# Refining a nanobody against an MgtE domain-containing protein

The starting design is a nanobody that sits against the helices of a magnesium transporter MgtE intracellular domain-containing protein from Oscillibacter. Nothing here was measured: all structures and effects on binding are computed.

Target sequence: MDDKTRQTINQLNQDPATVQRLLTSQDGRRLVEMMTQANGGAAMQQAAMSAMRGDSARITQMINQLMQSPEGAALVERINQATQK

Starting nanobody: QVQLVESGGGLVQAGGSLRLSCAASGSDISDYNAGWYRQAPGKQRELVAAILIQGTIEYADSVKGRFTISRDNAKNTVYLQMNSLKPGDTAVYYCNLLKIPLLVQVQYWGQGTQVTVSS

The predicted pose of the binder on its target:
Amino acid sequence: MDDKTRQTINQLNQDPATVQRLLTSQDGRRLVEMMTQANGGAAMQQAAMSAMRGDSARITQMINQLMQSPEGAALVERINQATQK
Amino acid sequence: QVQLVESGGGLVQAGGSLRLSCAASGSDISDYNAGWYRQAPGKQRELVAAILIQGTIEYADSVKGRFTISRDNAKNTVYLQMNSLKPGDTAVYYCNLLKIPLLVQVQYWGQGTQVTVSS
């Protein structure tokens, strides 16, 4: 995971209003669709449960996997640009 | 703005019961995974019970069979029913709502409610 993406995640962790705005955008909706499509959200459910136990490793793994695809990397880049305030 | 207010804590004799409530405002709890955590003095905060958006429920081993997490979406409230309480359950209990939109953790905490179990 590159430094710009890490910085964006850290910024968004502290800015729920911006996260909500991104979720209503076309890029945000597409990203959610990509993350939930393969197994009906089971991976997201496991990531959420791990996060509730204080373990973000599954979230990090999902970000890295997303970045391996051209579409995922492009979406992340557009979101990085859109979070500048 | 999401706010969480816990209630229902207090002093209770060992073997007794308490029901904690976490009233949410500013957002719909059906959009979040919900959890109850506790922190005793000098100890790290620990997850006690979780109910995920899809309905999956998990408990800490130390409370299985004694505690029940639930939610009432119409009242926008998360509950923790605590039965057969032991002195080791003494802690401040916190309500938490969490979701991971865009793989970013968004979570909110309540102020906490004290539970004290006397022997």
């Amino acid at each position: 995971m590159d430094d710009k993406t890490r910085q964006t995640i850290n910024q968004l962790n502290q800015d729920p209003a911006t996260v909500q705005r991104l979720l209503t955008s076309q890029d945000g909706r597409r990203l959610v669709e990509m993350m939930t499509q393969a197994n009906g959200g089971a991976a997201m459910q496991q990531a959420a449960m791990s996060a509730m136990r204080g373990d973000s490793a599954r979230i990090t793994q999902m970000i890295n996997q997303l970045m391996q695809s051209p579409e995922g990397a492009a979406l992340v880049e557009r979101i990085n640009q859109a979070t500048q305030k | 703005q999401v706010q969480l207010v816990e209630s229902g804590g207090g002093l209770v004799q060992a073997g007794g019961s308490l029901r904690l409530s976490c009233a949410a405002s500013g957002s719909d709890i059906s959009d979040y995974n919900a959890g109850w955590y506790r922190q005793a003095p000098g100890k790290q905060r620990e997850l006690v019970a979780a109910i995920l958006i899809q309905g999956t429920i998990e408990y800490a081993d130390s409370v299985k069979g004694r505690f029940t997490i639930s939610r009432d979406n119409a009242k926008n409230t998360v509950y923790l029913q605590m039965n057969s309480l032991k002195p080791g359950d003494t802690a401040v209990y916190y309500c938490n709502l969490l979701k991971i939109p865009l793989l970013v953790q968004v979570q909110y905490w309540g102020q906490g409610t004290q539970v004290t179990v006397s022997s």

Residues are numbered sequentially along each chain, without an antibody scheme. The binder's CDR3 loop lays Ile100, Leu102, Leu103 and Val104 against a largely hydrophobic surface. Its CDR2 and nearby framework cover the target's Gln45, Met49 and Met52, with framework Tyr37 hydrogen bonding to the backbone of Met52.

## CDR3 near the target's Pro16 and Val19

The first step, Y108W, enlarges a CDR3 tyrosine that rests on the target's Pro16. Predicted affinity is essentially unchanged, and the starting design remains the running best. The tryptophan finds no lasting partner, which suggests that the proline contact contributes little.

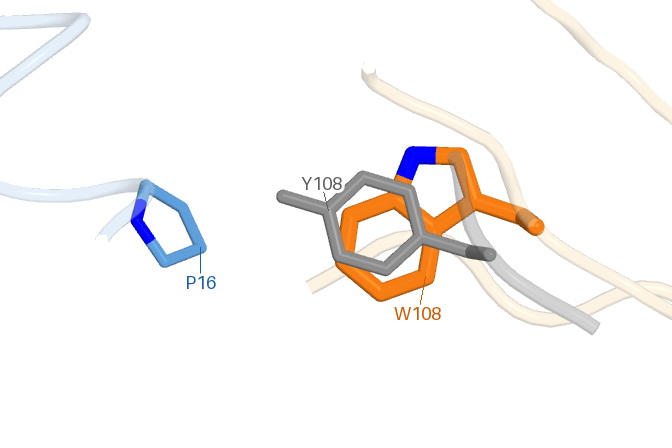
Y108W beside target Pro16, with the old side chain gray, the new one orange and target residues blue. Only one of the repeated predictions is pictured each time, with dashes for its possible hydrogen bonds; the text goes by what most predictions agree on, which may be fewer bonds.

Next, P101M replaces a CDR3 proline lying against the target's Val19 and Leu23. The edit is predicted to be harmless, but is not kept. Methionine touches the same residues, while gains and losses elsewhere in the loop may cancel out.

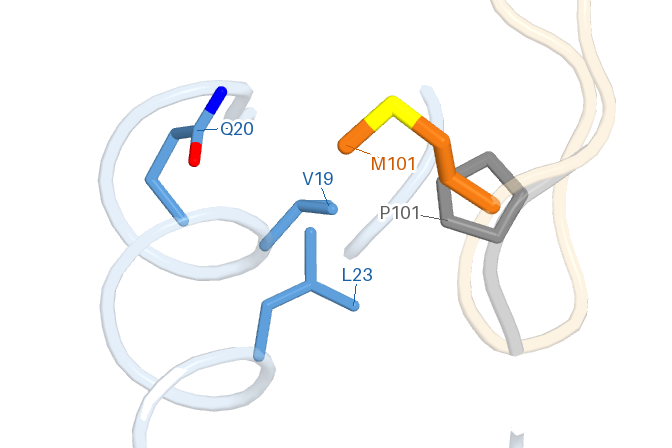
P101M with target Val19, Gln20 and Leu23.

## CDR2 at the target's Gln45

T56D puts a negative charge where a CDR2 threonine hydrogen bonds to the target's Gln45. Predicted affinity holds level, and threonine stays. Aspartate makes no stable contact, so the hydrogen bond appears dispensable.

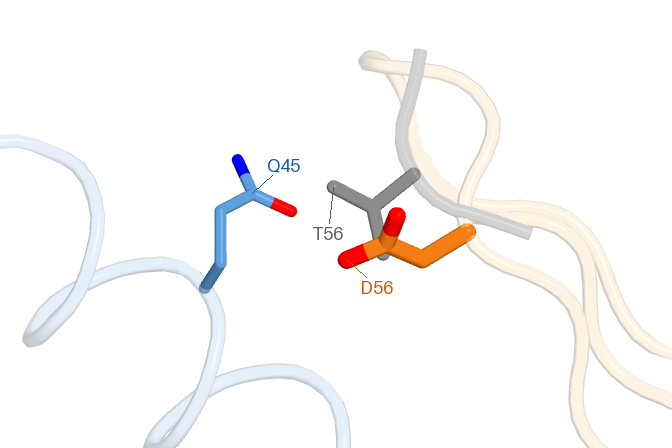
T56D with target Gln45.

## Hydrophobic contacts across the loops

L102Q gives a polar amide to a CDR3 position that meets the target's Leu22, Leu23, Gly28 and Leu31. The result is a large predicted loss, and the edit is dropped. The binder can no longer be placed with confidence, probably because this nonpolar patch offers an amide few hydrogen bonds in exchange for the water it sheds.

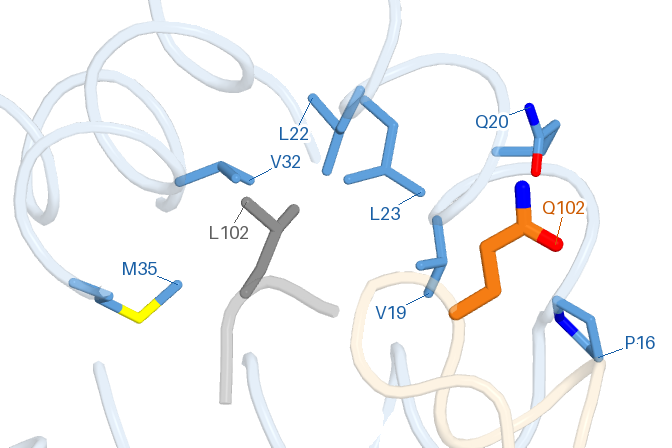
L102Q, laid onto the earlier design's pose, with target residues including Leu22, Leu23 and Val32.

In CDR3, I100P replaces the isoleucine nestled among the target's Met44, Ala47, Ala48 and Ile59. Predicted affinity decreases sharply, so isoleucine is retained. No reliable binding arrangement emerges. Proline has less reach and restricts the backbone, and either could disrupt the loop's fit.

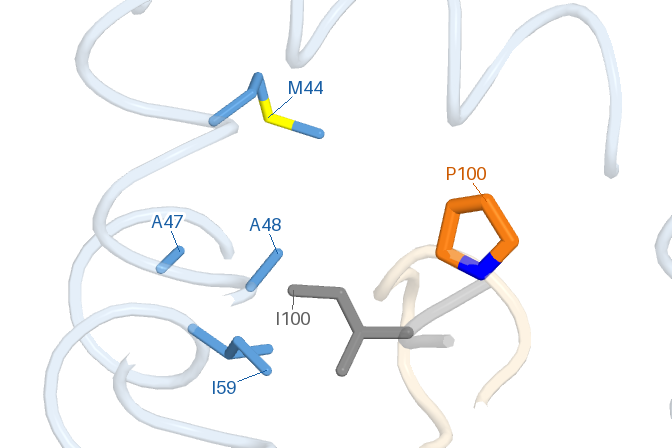
I100P with target Met44, Ala47, Ala48 and Ile59.

A50I adds bulk to a CDR2 alanine touching the target's Met49 and Met52. It is predicted to be tolerated, without displacing the running best. Isoleucine touches both methionines, but the binder's Leu47 loses Met52, so the extra bulk may merely redistribute the packing.

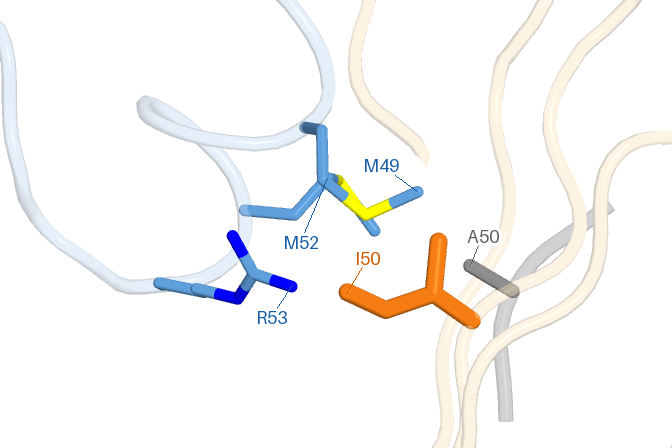
A50I with target Met49, Met52 and Arg53.

Back in CDR3, L103N exchanges a leucine that contacts the target's Met35, Met44, Met62 and Ile63 for asparagine. This is predicted to be severely damaging and is discarded. The binder's placement becomes uncertain. As at position 102, a polar group is probably costly to bury among hydrophobic side chains.

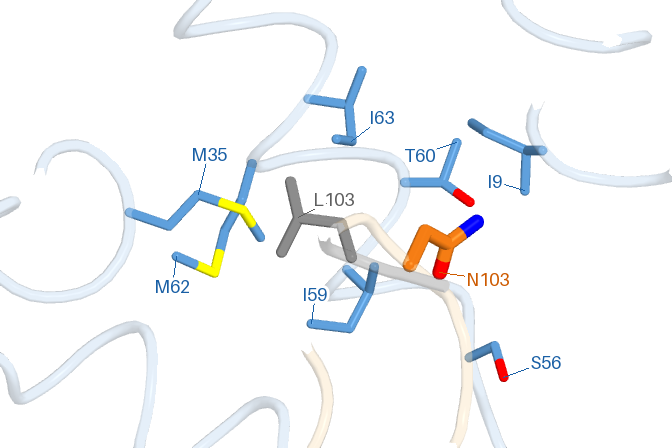
L103N with target residues including Met35, Met62 and Ile63.

A34W installs tryptophan in CDR1, where alanine only grazes the target's Met52. There is no real predicted change, and alanine stays. Even the large ring makes only marginal contact, suggesting that this position has little access to the target.

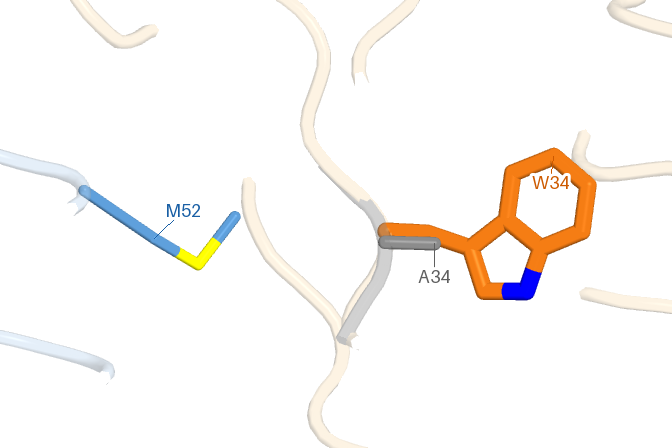
A34W with target Met52.

## Polar contacts in CDR3 and CDR2

Q105I replaces a CDR3 glutamine that hydrogen bonds to the target's Ser56, leans on its Ile59 and makes a backbone hydrogen bond to its Asn13. Predicted affinity increases, and this variant becomes the running best.

Isoleucine gives up the Ser56 bond, keeps the other contacts and adds the target's Ala51. The binder's Leu98 also reaches Ala51, and its Asn33 settles against target Met52. Nonpolar packing seems to be worth more here than the lost hydrogen bond, which has to compete with water.

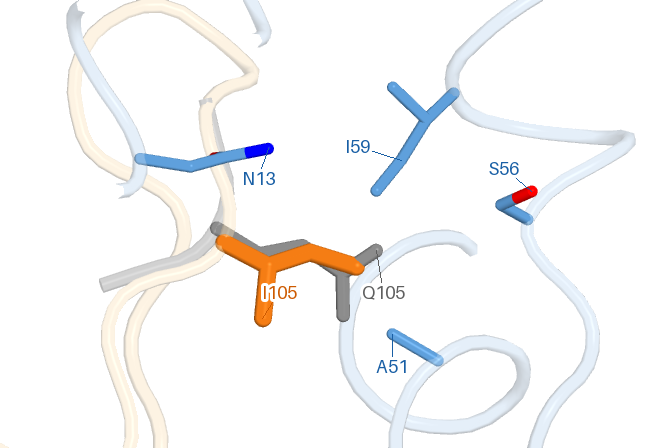
Q105I with target Asn13, Ala51, Ser56 and Ile59.

With Ile105 in place, T56R lengthens the CDR2 threonine, which now only brushes the target's Gln45. Predicted affinity is about the same, and the edit is set aside. Arginine skims the target's Gln45 and Gln46, so neither charge tried here seems to find a useful partner.

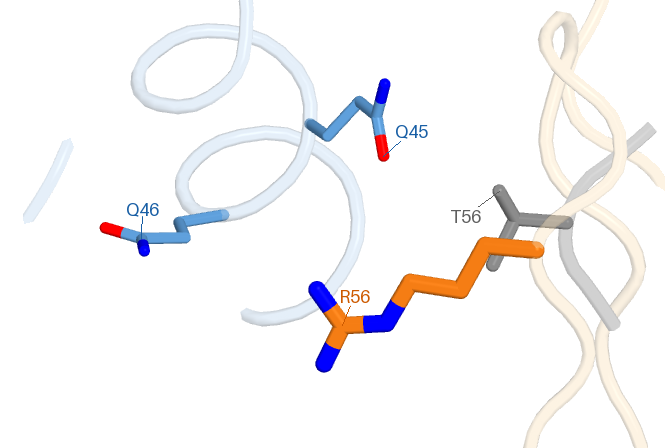
T56R with target Gln45 and Gln46.

## The pocket around the target's Ile63

L103M revisits the CDR3 leucine that lies against the target's Met35, Met44, Met62 and Ile63. This step brings a predicted gain and joins Q105I in the running best. Methionine keeps Ile63 and trades the other partners for the target's Ile9 and Leu31. Its flexible, unbranched chain may fit between the helices more comfortably, even though binder Ile105 loses its backbone bond to target Asn13 and binder Asn33 eases off target Met52.

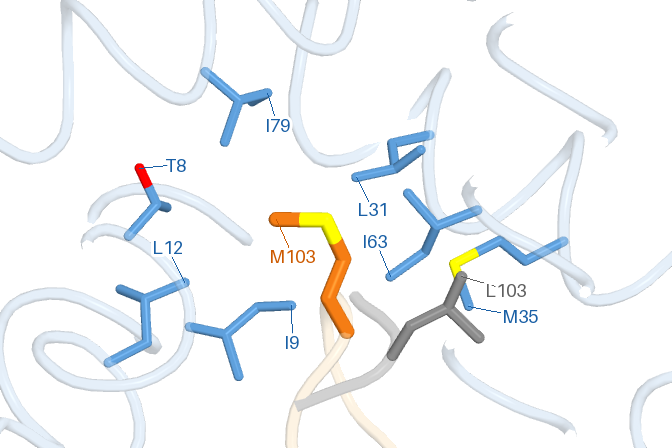
L103M with target residues including Ile9, Leu31, Met35 and Ile63.

M103W then puts a ring where that methionine meets the target's Ile9, Leu31 and Ile63. Predicted affinity is lower, and methionine is kept. Tryptophan retains those partners and adds the target's Met35, Val76 and Ile79, but binder Val104 loses target Ile9. The rigid ring may crowd the pocket: touching more residues need not mean fitting better.

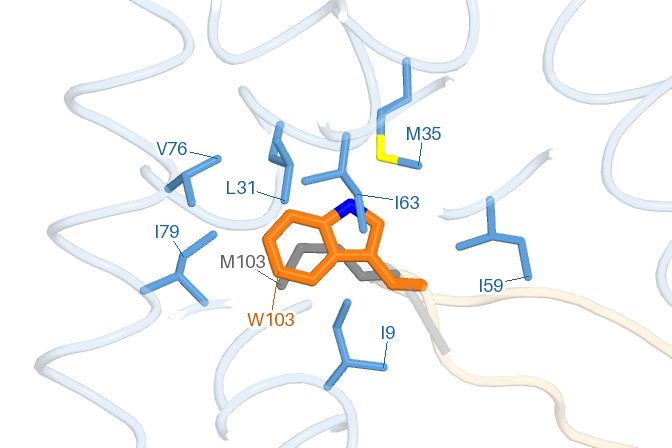
M103W with target residues including Ile9, Leu31, Ile63 and Val76.

## The CDR2 edge

T56I removes the hydroxyl of the CDR2 threonine, which in the running best again hydrogen bonds to the target's Gln45. The edit is predicted to be neutral and is not adopted. Isoleucine simply rests against Gln45. With acidic, basic and hydrophobic replacements all tolerated, this position appears to matter little.

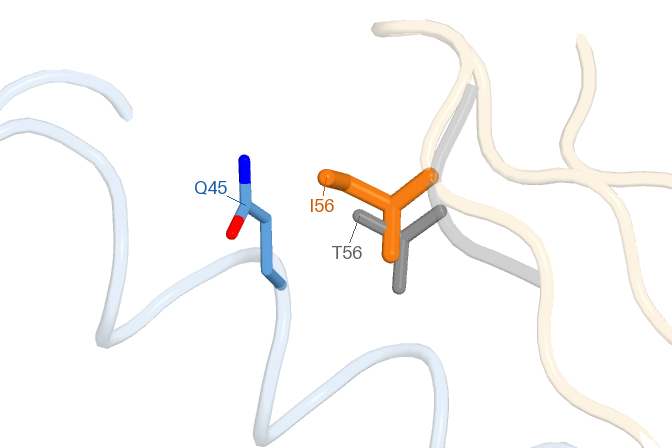
T56I with target Gln45.

Nearby, E58Q neutralizes a CDR2 glutamate lying along the target's Met49. Neither a gain nor a loss is predicted, so glutamate remains. Glutamine preserves the contact, which probably depends more on side-chain shape than on charge.

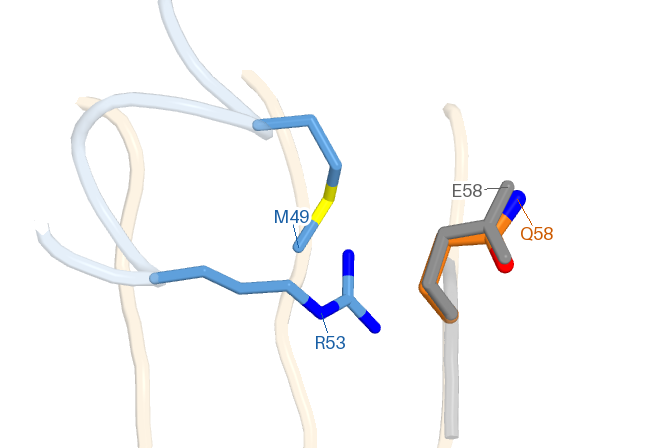
E58Q with target Met49 and Arg53.

## CDR3 beside the target's Leu23

P101T places threonine where the CDR3 proline contacts the target's Val19 and Leu23. Predicted affinity is higher, and the edit is carried forward with Ile105 and Met103.

Threonine itself makes only glancing contact with the target's Val19, Leu23 and Val32, which does not explain the predicted gain. Its neighbors shift, however: binder Leu102 exchanges target Leu31 for Val32, and binder Met103 reaches target Val76. A small, branched residue may help the loop settle. Removing proline is probably not enough, since methionine brought no predicted benefit here in the starting design.

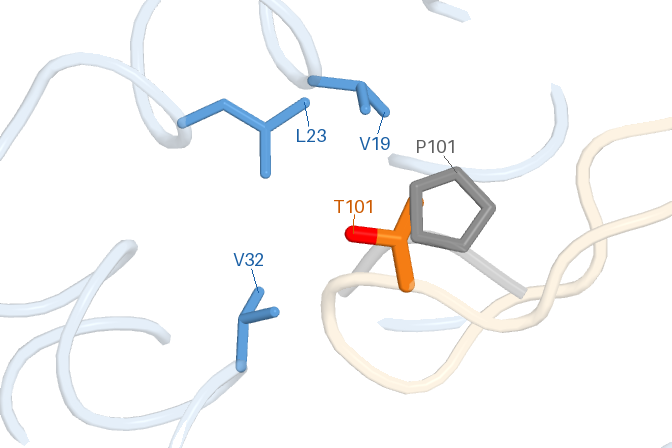
P101T with target Val19, Leu23 and Val32.

## Along the target helix from Gln45 to Met52

L52G removes the CDR2 side chain that rests on the target's Gln45. It is predicted to be harmful, and leucine stays. Glycine scarcely reaches the target's Met49, and binder Ala50 loses its contact with that residue. New contacts from the binder's Leu47 and Leu98 apparently cannot offset the missing packing or a more flexible backbone.

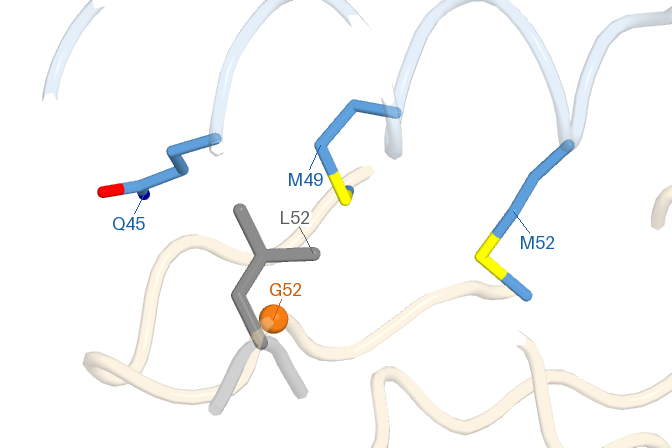
L52G with target Gln45, Met49 and Met52.

In CDR1, N33V replaces an asparagine lightly touching the target's Ala48 and Met52. Predicted affinity decreases, leaving the running best as it is. Valine packs against Met52, but binder Ala50 loses that residue and binder Thr56 loses its bond to target Gln45. That bond seemed dispensable earlier, so disturbed packing around Met52 is the likelier cause.

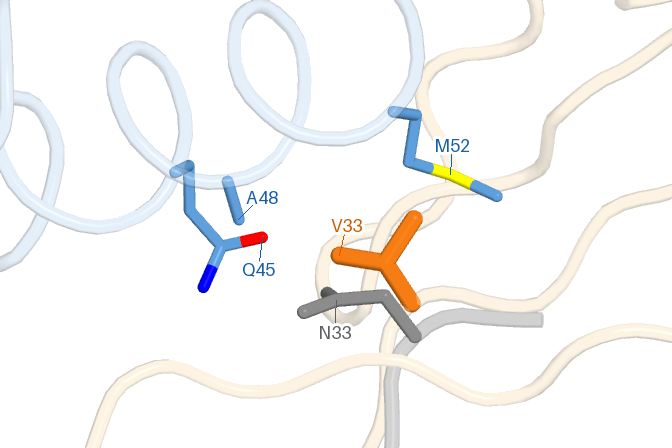
N33V with target Gln45, Ala48 and Met52.

L98Y introduces an aromatic ring where a CDR3 leucine meets the target's Ala51 and Met52. A large predicted loss follows, and the edit is rejected. Tyrosine contacts the target's Ala48 and Met52 and hydrogen bonds to the Ala48 backbone, but neither it nor binder Ile105 now packs against Ala51. The ring may wedge apart a close fit that the new bond cannot make up for.

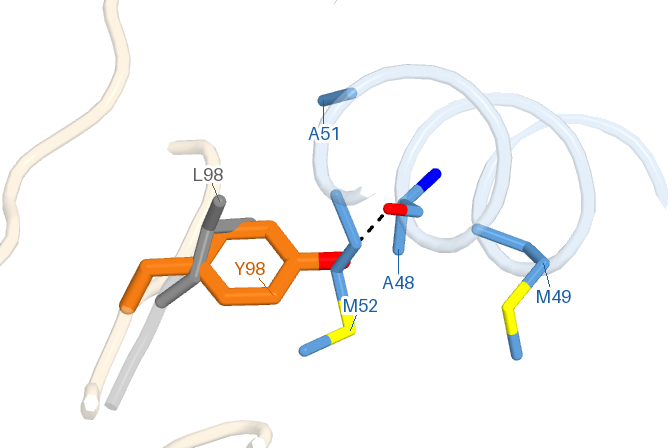
L98Y with target Ala48, Met49, Ala51 and Met52.

## The whole interface

The best design overall combines Q105I, L103M and P101T, all in CDR3. Its predicted affinity is far higher than that of the start, and its interface is modelled with confidence.

Final nanobody: QVQLVESGGGLVQAGGSLRLSCAASGSDISDYNAGWYRQAPGKQRELVAAILIQGTIEYADSVKGRFTISRDNAKNTVYLQMNSLKPGDTAVYYCNLLKITLMVIVQYWGQGTQVTVSS

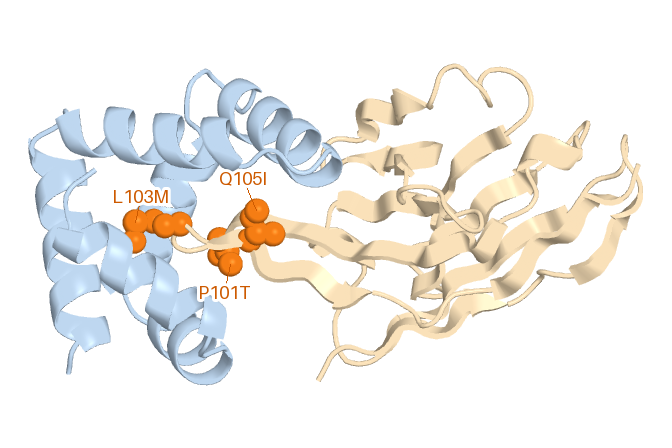
The final complex, with the target pale blue, the binder pale orange and the side chains that differ from the start as orange spheres.

The predictions favor a binder whose CDR3 presents nonpolar, nonaromatic side chains to the target's helices. Leu98, Ile100, Leu102 and Met103 appear to carry the interface, joined by Ile105 and by Val104, which was never varied. Position 103 does best with flexible methionine, 105 prefers isoleucine to glutamine, and 101 favors threonine despite little direct contact.

Along the target's Gln45 to Met52 helix, the predictions favor keeping the binder's Leu52 and Asn33. Binder position 56 accepts varied chemistry. Binder Glu58 forms a salt bridge with target Arg53 in the final model, although removing its charge was tolerated earlier.

The binder changes to avoid, on these predictions, are polar amides at 102 or 103, proline at 100, large rings at 98 or 103, glycine at 52 and valine at 33. Well-fitted hydrophobic packing is favored over added bulk or extra hydrogen bonds.